# Side-chain swaps in a minibinder against molybdopterin synthase

The binder covered a surface of loops, strands and part of a helix on the catalytic subunit of molybdopterin synthase from Gammaproteobacteria. There, two tryptophans, a tyrosine and a methionine lay among glutamates and lysines. All structures and binding outcomes here were predicted from models of the two proteins together, and none was measured.

Target sequence: MANTAEVIISPQPFDLARMNQAIQESQGESGASVIFTGAVRVSDAEAGLTGMTLEHYPGMTEKQLAQIIGEAKKRWRLNKIYVAHRVGYLKPGEPIVFVGVSGLHRAESFSAAQFIMDYLKQKATFWKKEHYGDKEVWVEAKASDEKAAERWI

Starting binder, 77 residues: SSEAEVEREQDARLREFDGMSEDRKRWMTRQFRKLADEKLKTDIPESLKRRIREAIEELERTLGARALRVLLKLMMQ

Predicted structure:
Amino acid sequence: MANTAEVIISPQPFDLARMNQAIQESQGESGASVIFTGAVRVSDAEAGLTGMTLEHYPGMTEKQLAQIIGEAKKRWRLNKIYVAHRVGYLKPGEPIVFVGVSGLHRAESFSAAQFIMDYLKQKATFWKKEHYGDKEVWVEAKASDEKAAERWI
Amino acid sequence: SSEAEVEREQDARLREFDGMSEDRKRWMTRQFRKLADEKLKTDIPESLKRRIREAIEELERTLGARALRVLLKLMMQ
């Protein structure tokens, strides 16, 4: 417990295999786990994307994630939640986010993982830039992300 | 890992905000309004709620990094 982080904000590339192992080893008597990973799409590179920069306001991001995890634990009977989010410069194909959830039941584990992801996409305070060679473009949240977050209210 | 390192990163984000276009600043301020509204629904002291309301309104009026810094400090309490 004390040696497993629930929230990591990292400028370093993820070790997805180790993160998955942490969820598996923490299951205990849990019967289900859900792992979601997201990465910079390679298809965006074919459309000219050369990279992505994710920045965050340190301190606040961690507190927001801890708050969302706490809310998920109130809503569902969960055993372990592990959230990692990348910051800094990423190339297409690099992982952005890992969300691992273990719990007693499949439906609750899926719901919690989706709840956390919907909140991260809509409510987290990441500064996101896309790079197209030397050109930089700030990215706004999509309307669909806002609708997804509203379903949990 | 130190308080000085955290402050330097926070200052960098605030300088980035100041350098954004007005349209981008407005978009980001709308996201901060949503966060402030959520914080205002929580069980926090009324004096803190009043300060948060004032800070988000000032950010909306000025689109300035000083207002943003004040808001973010209050929201982290």
């Amino acid at each position: 417990m004390a040696n497993t982080a629930e929230v990591i904000i990292s400028p370093q590339p993820f070790d997805l295999a180790r993160m998955n192992q942490a969820i598996q080893e923490s299951q205990g008597e849990s019967g289900a786990s859900v792992i979601f990973t997201g990465a910079v799409r390679v298809s965006d590179a074919e459309a000219g994307l050369t990279g992505m920069t994710l920045e965050h306001y340190p301190g606040m991001t961690e507190k927001q994630l801890a708050q969302i995890i706490g809310e998920a634990k109130k809503r569902w009977r969960l055993n372990k939640i592990y959230v990692a989010h990348r910051v800094g410069y990423l190339k297409p194909g690099e992982p952005i986010v890992f969300v691992g959830v273990s719990g007693l039941h499949r439906a609750e584990s899926f719901s919690a993982a989706q709840f956390i992801m919907d909140y991260l996409k809509q409510k987290a305070t990441f500064w996101k830039k896309e790079h197209y060679g030397d050109k930089e473009v700030w990215v706004e949240a999509k309307a669909s992300d806002e609708k997804a977050a509203e379903r949990w209210i | 890992s130190s308080e000085a390192e955290v402050e330097r990163e926070q200052d960098a984000r605030l300088r980035e905000f100041d350098g954004m276009s007005e349209d981008r600043k407005r978009w980001m301020t709308r996201q901060f309004r949503k966060l402030a509204d959520e914080k205002l629904k929580t069980d926090i002291p009324e004096s803190l709620k009043r300060r948060i309301r004032e800070a988000i309104e000032e950010l909306e009026r000025t689109l300035g990094a000083r207002a943003l810094r004040v808001l973010l400090k209050l929201m982290m309490q």

In the starting model, binder helices 1 and 4 met the target around Tyr57 and Met60, while helix 2 ran across the target's Trp127 and Trp138. Every swap was made in the binder, on the best design so far.

## Design 1: Phe32Arg/Glu38Ile

Phe32Arg/Glu38Ile came out far behind the start in the prediction. Phe32 had rested on the target's Thr125 and Trp127, and Glu38 had formed a salt bridge with its Lys123. The variant could not be placed reliably, so its new contacts were unknown. Trading a nonpolar ring for a charge, losing the bridge, or both may have hurt.

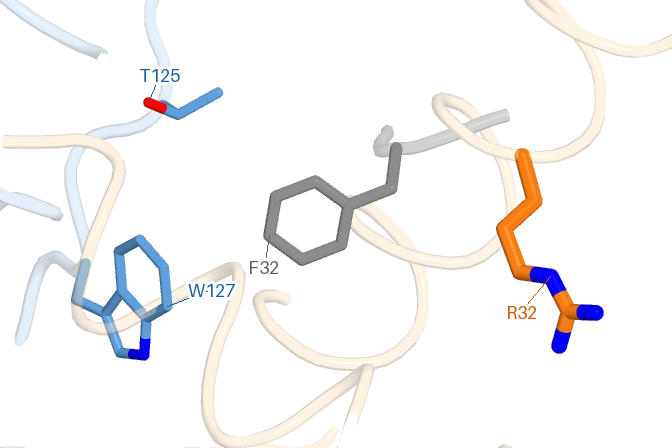
Phe32Arg overlaid on the earlier pose by target Thr125 and Trp127, with the old side chain gray, the new one orange and target residues blue. Each close-up shows one of several predicted models, with close polar atoms joined by dashes; the description keeps to bonds found in a majority of the models.

## Design 2: Gln10Ser/Arg69His

With Gln10Ser/Arg69His, the design fell behind the start in the prediction. Gln10 had touched target Tyr57 and hydrogen-bonded to the backbone of target Pro58, whereas Arg69 had no steady partner. No dependable pose emerged, but serine was plausibly too short to keep that bond.

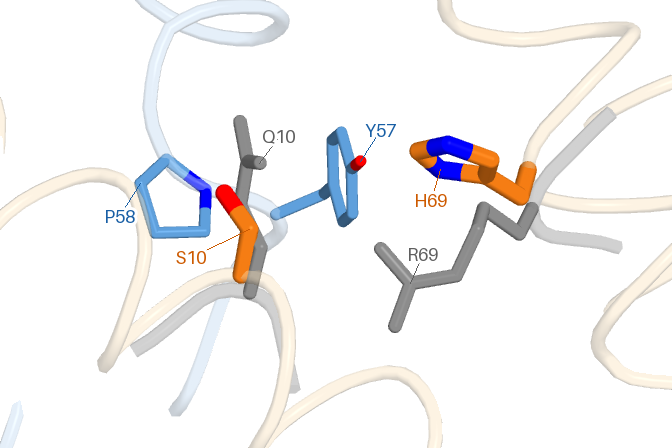
Gln10Ser/Arg69His with target Tyr57 and Pro58.

## Design 3: Arg13Met/Glu16Met/Arg69Ala

The prediction put Arg13Met/Glu16Met/Arg69Ala behind the start. Arg13 had paired with the target's Glu55 and lain against its His56, Tyr57 and Trp127. Glu16 had only grazed the target's tryptophans, and Arg69 had made no lasting contact. The new placement was uncertain, but methionine cannot form a salt bridge, which made position 13 a likely contributor.

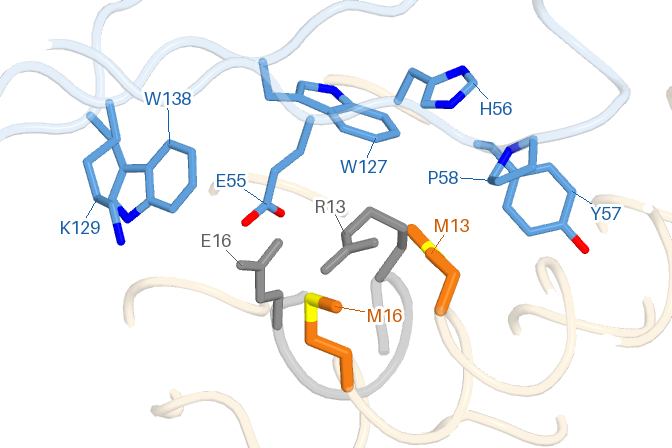
Arg13Met/Glu16Met near target Glu55, Tyr57, Trp127 and Trp138.

## Design 4: Gln10Ile/Met28Tyr

Gln10Ile/Met28Tyr came out behind the start, with no settled pose in the prediction. Isoleucine lacked the amide that had bonded to target Pro58. Tyrosine may also have been too bulky where the flexible Met28 had fitted against target Trp127.

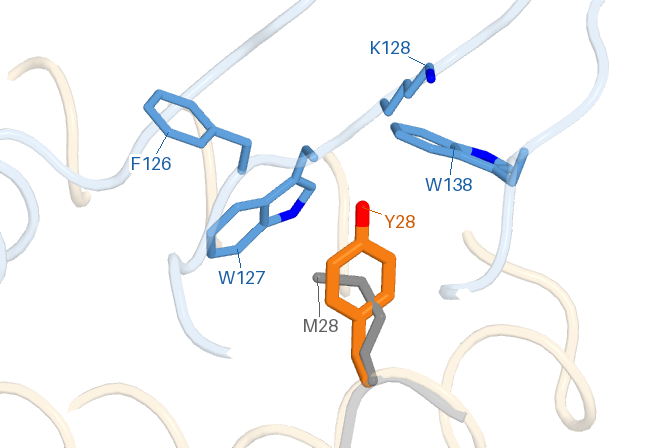
Met28Tyr overlaid on the earlier pose near target Trp127 and Trp138.

## Design 5: Glu9Gln/Leu72Lys

Glu9Gln/Leu72Lys landed far behind the start in the prediction. Glu9 had leaned on target Pro58, and Leu72, on helix 4, had covered target Tyr57 and Met60. The new contacts could not be established, though putting a charge on that hydrophobic patch seemed the harsher change.

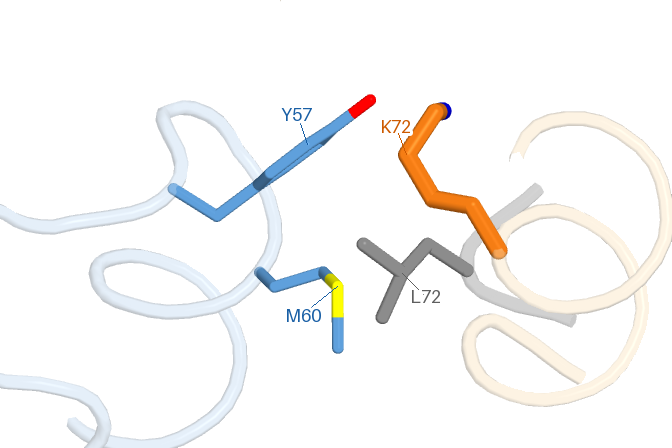
Leu72Lys with target Tyr57 and Met60.

## Design 6: Gln10Asn/Arg13Ser/Leu14Phe

The triple swap Gln10Asn/Arg13Ser/Leu14Phe came out far behind the start in the prediction. All three original helix 1 residues had touched target Tyr57. No reliable complex resulted, perhaps because the shorter side chains at 10 and 13 could no longer reach the target's Pro58 backbone and Glu55.

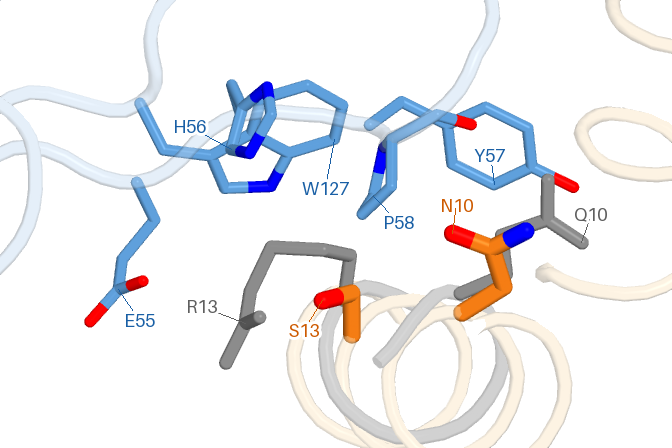
Gln10Asn/Arg13Ser overlaid on the earlier pose by target Glu55 through Pro58 and Trp127.

## Design 7: Met20Arg/Trp27Tyr

In the prediction, Met20Arg/Trp27Tyr trailed the start. Met20, in a binder loop, had nestled against target Trp127 and Trp138, while Trp27 had covered target Glu140 and Ala141. The variant's position was unresolved, but an added charge and a smaller ring may both have cost nonpolar contact.

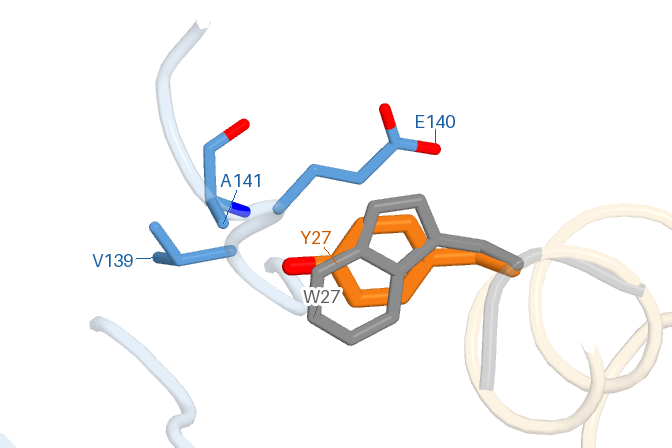
Trp27Tyr overlaid on the earlier pose by target Val139, Glu140 and Ala141.

## Design 8: Gln10Ile/Arg13Asn

Gln10Ile/Arg13Asn left the design far behind the start in the prediction, without a trustworthy pose. As in design 6, the side chains that had bonded to target Pro58 and Glu55 were replaced together. Both designs fared worse than those altering only one of the pair, suggesting that the losses added up.

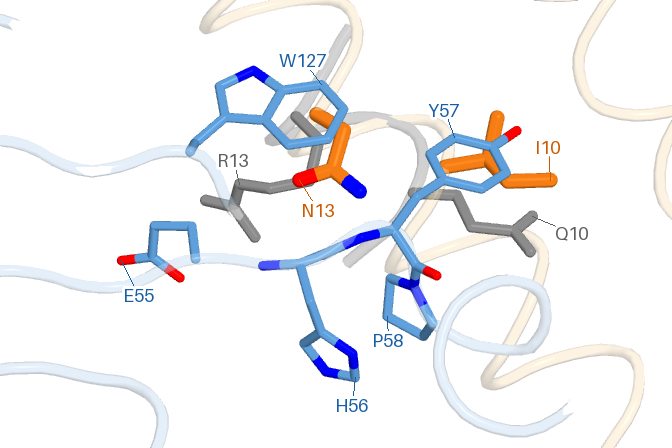
Gln10Ile/Arg13Asn overlaid on the earlier pose by target Glu55, Tyr57, Pro58 and Trp127.

## Design 9: Glu16Arg/Met76Glu

The prediction placed Glu16Arg/Met76Glu far behind the start. Glu16 had made little contact, but Met76 had lain across target Tyr57, Gly59 and Met60, its backbone bonded to target Lys63. No firm pose was found. A carboxylate probably suited that largely nonpolar patch poorly, although the two swaps could not be judged separately.

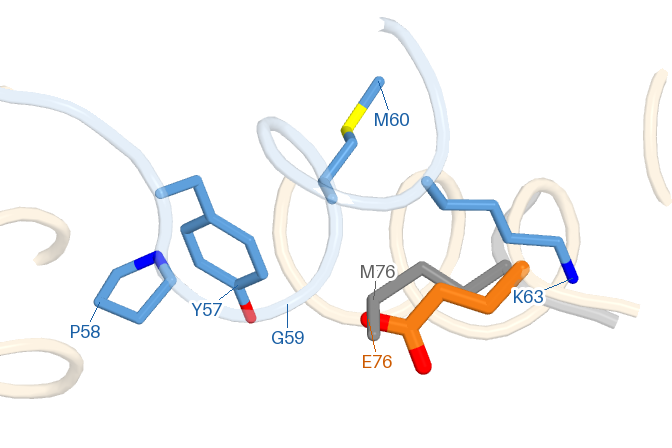
Met76Glu overlaid on the earlier pose by target Tyr57, Gly59, Met60 and Lys63.

## Design 10: Leu14Phe/Glu16Lys/Lys34Arg

Leu14Phe/Glu16Lys/Lys34Arg came out behind in the prediction, leaving the start as the best design so far. Leu14 had touched target Tyr57, Glu16 had brushed the target's tryptophans, and Lys34 had paired with target Glu146. Without a dependable new pose, the contacts did not explain the result.

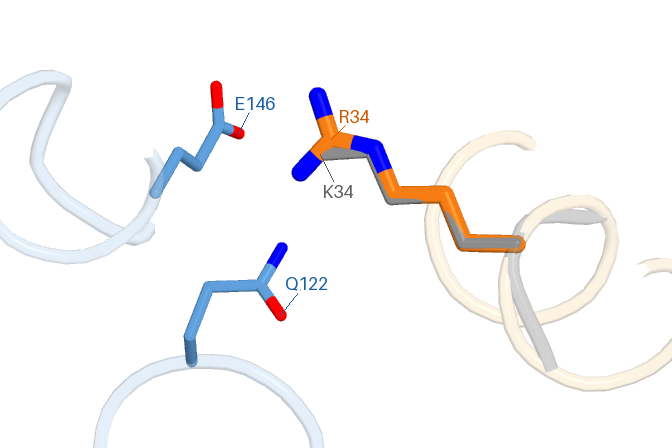
Lys34Arg overlaid on the earlier pose by target Gln122 and Glu146.

## Design 11: Arg24Asp/Met28Lys/Leu72Met

Arg24Asp/Met28Lys/Leu72Met came out far ahead of the start in the prediction and became the best design so far. Asp24 only skimmed target Trp138, where Arg24 had rested. Lys28 kept the contact with target Trp127 and added a salt bridge to target Glu55. Met72 covered target Tyr57 and Met60, as leucine had. Elsewhere, binder Arg13 and Leu14 lost contact with target Tyr57, and binder Trp27 with target Glu140.

The new charge pair may have helped, as may a more pliable hydrophobic side chain at 72, but no swap could be credited alone. All three were carried forward.

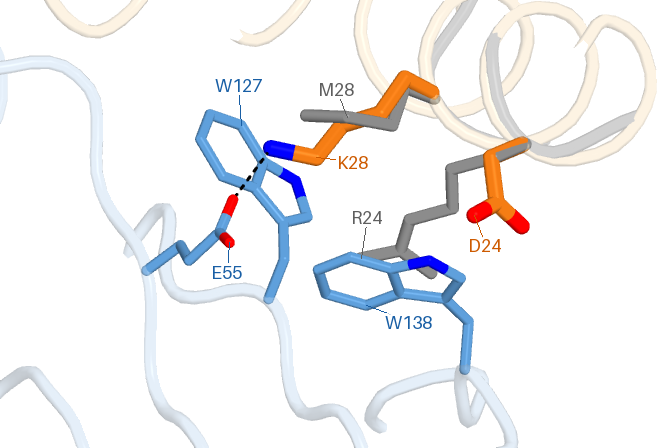
Arg24Asp/Met28Lys by target Glu55, Trp127 and Trp138, with the old binder overlaid on the new pose.

## Design 12: Glu16Arg/Lys28Met

Glu16Arg/Lys28Met moved ahead of design 11 in the prediction, and both swaps were kept in the new best design so far. Glu16 had sat near the like charge of target Glu55, and Arg16 formed a salt bridge with it instead. The restored Met28 gave up lysine's bridge but touched both target Trp127 and Trp138. Binder Arg13 gained a bridge to target Glu55 and a hydrogen bond to the target's His56 backbone, although binder Glu9 drew near target Glu62.

The swaps plausibly worked together, with helix 1 taking over the charge pairing while position 28 covered the rings. Arg16's presence here also pointed to Met76Glu as the likelier problem in design 9.

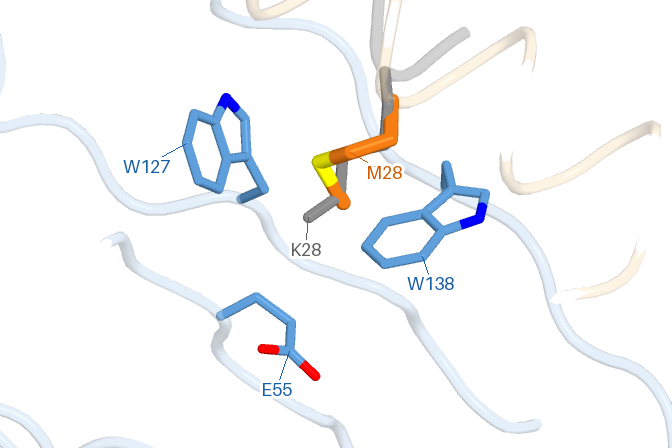
Lys28Met with target Glu55, Trp127 and Trp138.

## Design 13: Trp27Phe/Phe32Lys

Trp27Phe/Phe32Lys fell far behind design 12 in the prediction. Phe27 still met both target tryptophans but lacked the ring NH with which Trp27 had bonded to target Glu140. Phe32 had rested on target Trp127, whereas Lys32 lay against target Tyr57. Binder Arg13 also lost its bond to target His56. Added contacts, such as binder Leu35 on target Tyr57, apparently did not compensate.

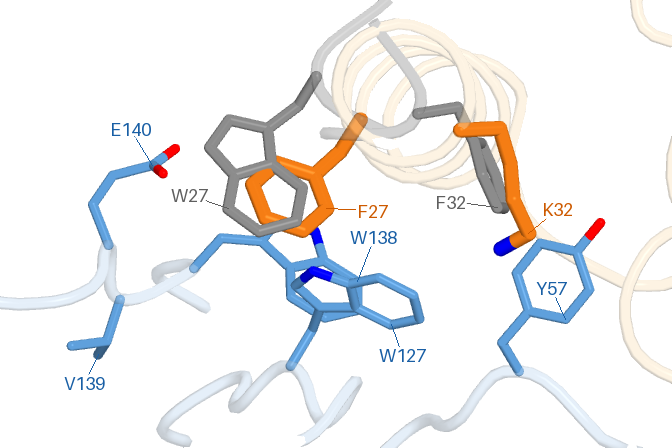
Trp27Phe/Phe32Lys with target Tyr57, Trp127, Trp138 and Glu140.

## Design 14: Val6Ala/Lys34Leu/Met72Gln

With Val6Ala/Lys34Leu/Met72Gln, the binder came out far behind design 12 in the prediction. Ala6 lost a faint contact with target Pro58 and Gly59, and Leu34 lost lysine's salt bridge, by then made with target Glu140. Gln72 touched target Tyr57 and formed a backbone hydrogen bond with it, but left target Met60. The binder shifted, and its Gln10 lost the bond to target Pro58. The missing bridge and the polar residue at 72 were both plausible causes.

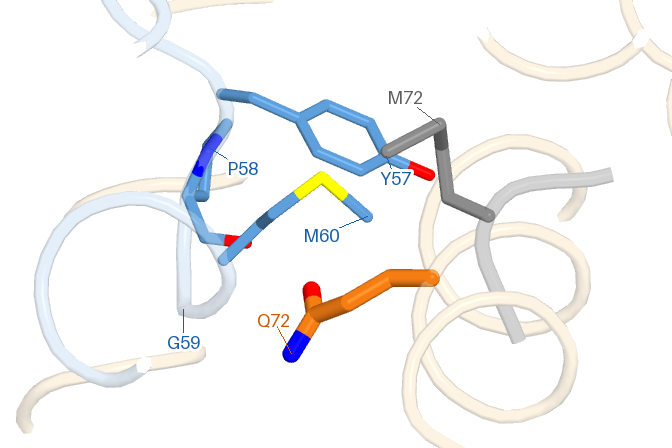
Met72Gln with target Tyr57 through Met60.

## Design 15: Met28Tyr/Gln31Trp/Leu35Met

The prediction put Met28Tyr/Gln31Trp/Leu35Met far behind design 12. All three original side chains had gathered around target Trp127, with Leu35 also reaching target Met60 and Thr125. The variant found no convincing placement, possibly because two added rings overcrowded this face of helix 2.

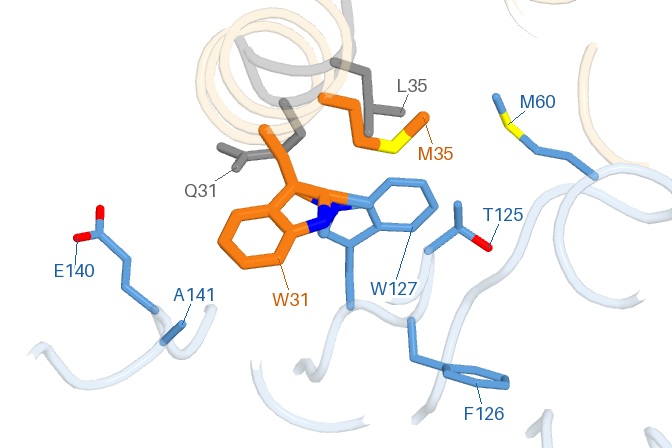
Gln31Trp/Leu35Met near target Met60, Thr125, Trp127 and Glu140.

## Design 16: Trp27Phe/Met28Ile

Trp27Phe/Met28Ile came out far behind design 12 in the prediction. Both positions kept target Trp138 but lost target Trp127, and the hydrogen bond to target Glu140 disappeared. Ile28 lay against target Glu55, whose charge it could not complement. As in design 13, poorer coverage of Trp127 and the missing bond offered a likely explanation.

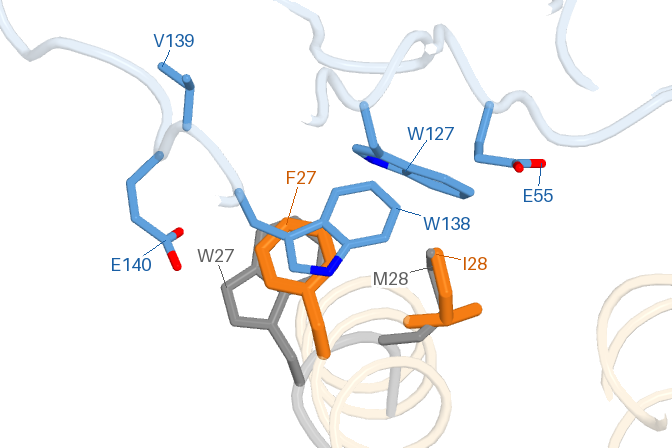
Trp27Phe/Met28Ile with target Glu55, Trp127, Trp138 and Glu140.

## Design 17: Gln10Phe/Met72Thr

Gln10Phe/Met72Thr ended up behind design 12 in the prediction. Phe10 lay on target Pro58 and Gly59 without glutamine's hydrogen bond. Thr72 touched and hydrogen-bonded to target Tyr57 but no longer reached target Met60. The pose moved, and binder Arg13 lost its bridge to target Glu55 while gaining a bond to the target's Ile9 backbone. The new bonds seemed worth less than the contacts given up.

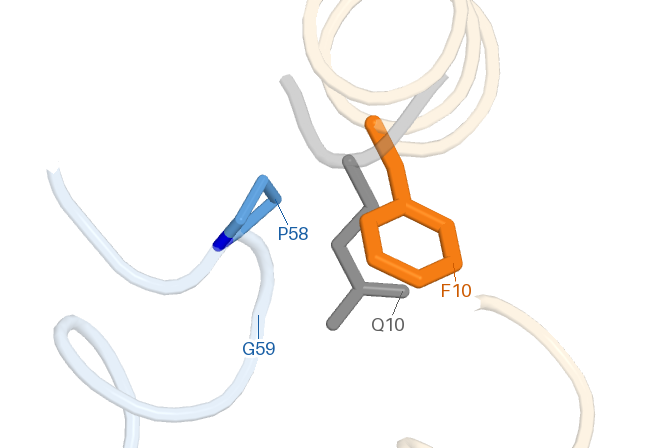
Gln10Phe by target Pro58 and Gly59, with the old binder overlaid on the new pose.

## The resulting binder

Design 12 was the best overall, far ahead of the start in the prediction and with a confidently modeled interface. Its net changes were Glu16Arg/Arg24Asp/Leu72Met.

Final sequence: SSEAEVEREQDARLRRFDGMSEDDKRWMTRQFRKLADEKLKTDIPESLKRRIREAIEELERTLGARALRVLMKLMMQ

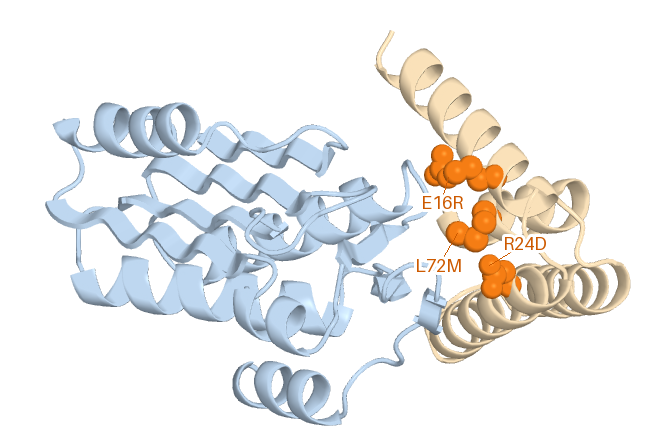
The whole complex, with the target pale blue, the binder pale orange and the Glu16Arg/Arg24Asp/Leu72Met side chains as orange spheres.

## What this target wanted from a binder

On helix 1, the predictions favored long polar side chains: Gln10 to reach the target's Pro58 backbone, and Arg13 and Arg16 to pair with its Glu55.

On helix 2, they favored close coverage of target Trp127 by Trp27, Met28, Gln31, Phe32 and Leu35, with the first two also on target Trp138. Polar contacts bordered this cluster in the best model. Asp24 paired with target Lys129 and hydrogen-bonded to target Trp138, despite the nearby target Glu136, while Trp27 and Lys34 engaged target Glu140.

On helix 4, they favored flexible hydrophobic side chains, Met72 and Met76, over target Tyr57 and Met60.

Because the swaps came in groups, each preference remained an inference. Taken together, the predictions argued against shortening binder residues 10 and 13, shrinking the ring at 27, adding rings at 28 and 31, placing charges at 32 or 76, and making 72 polar or charged.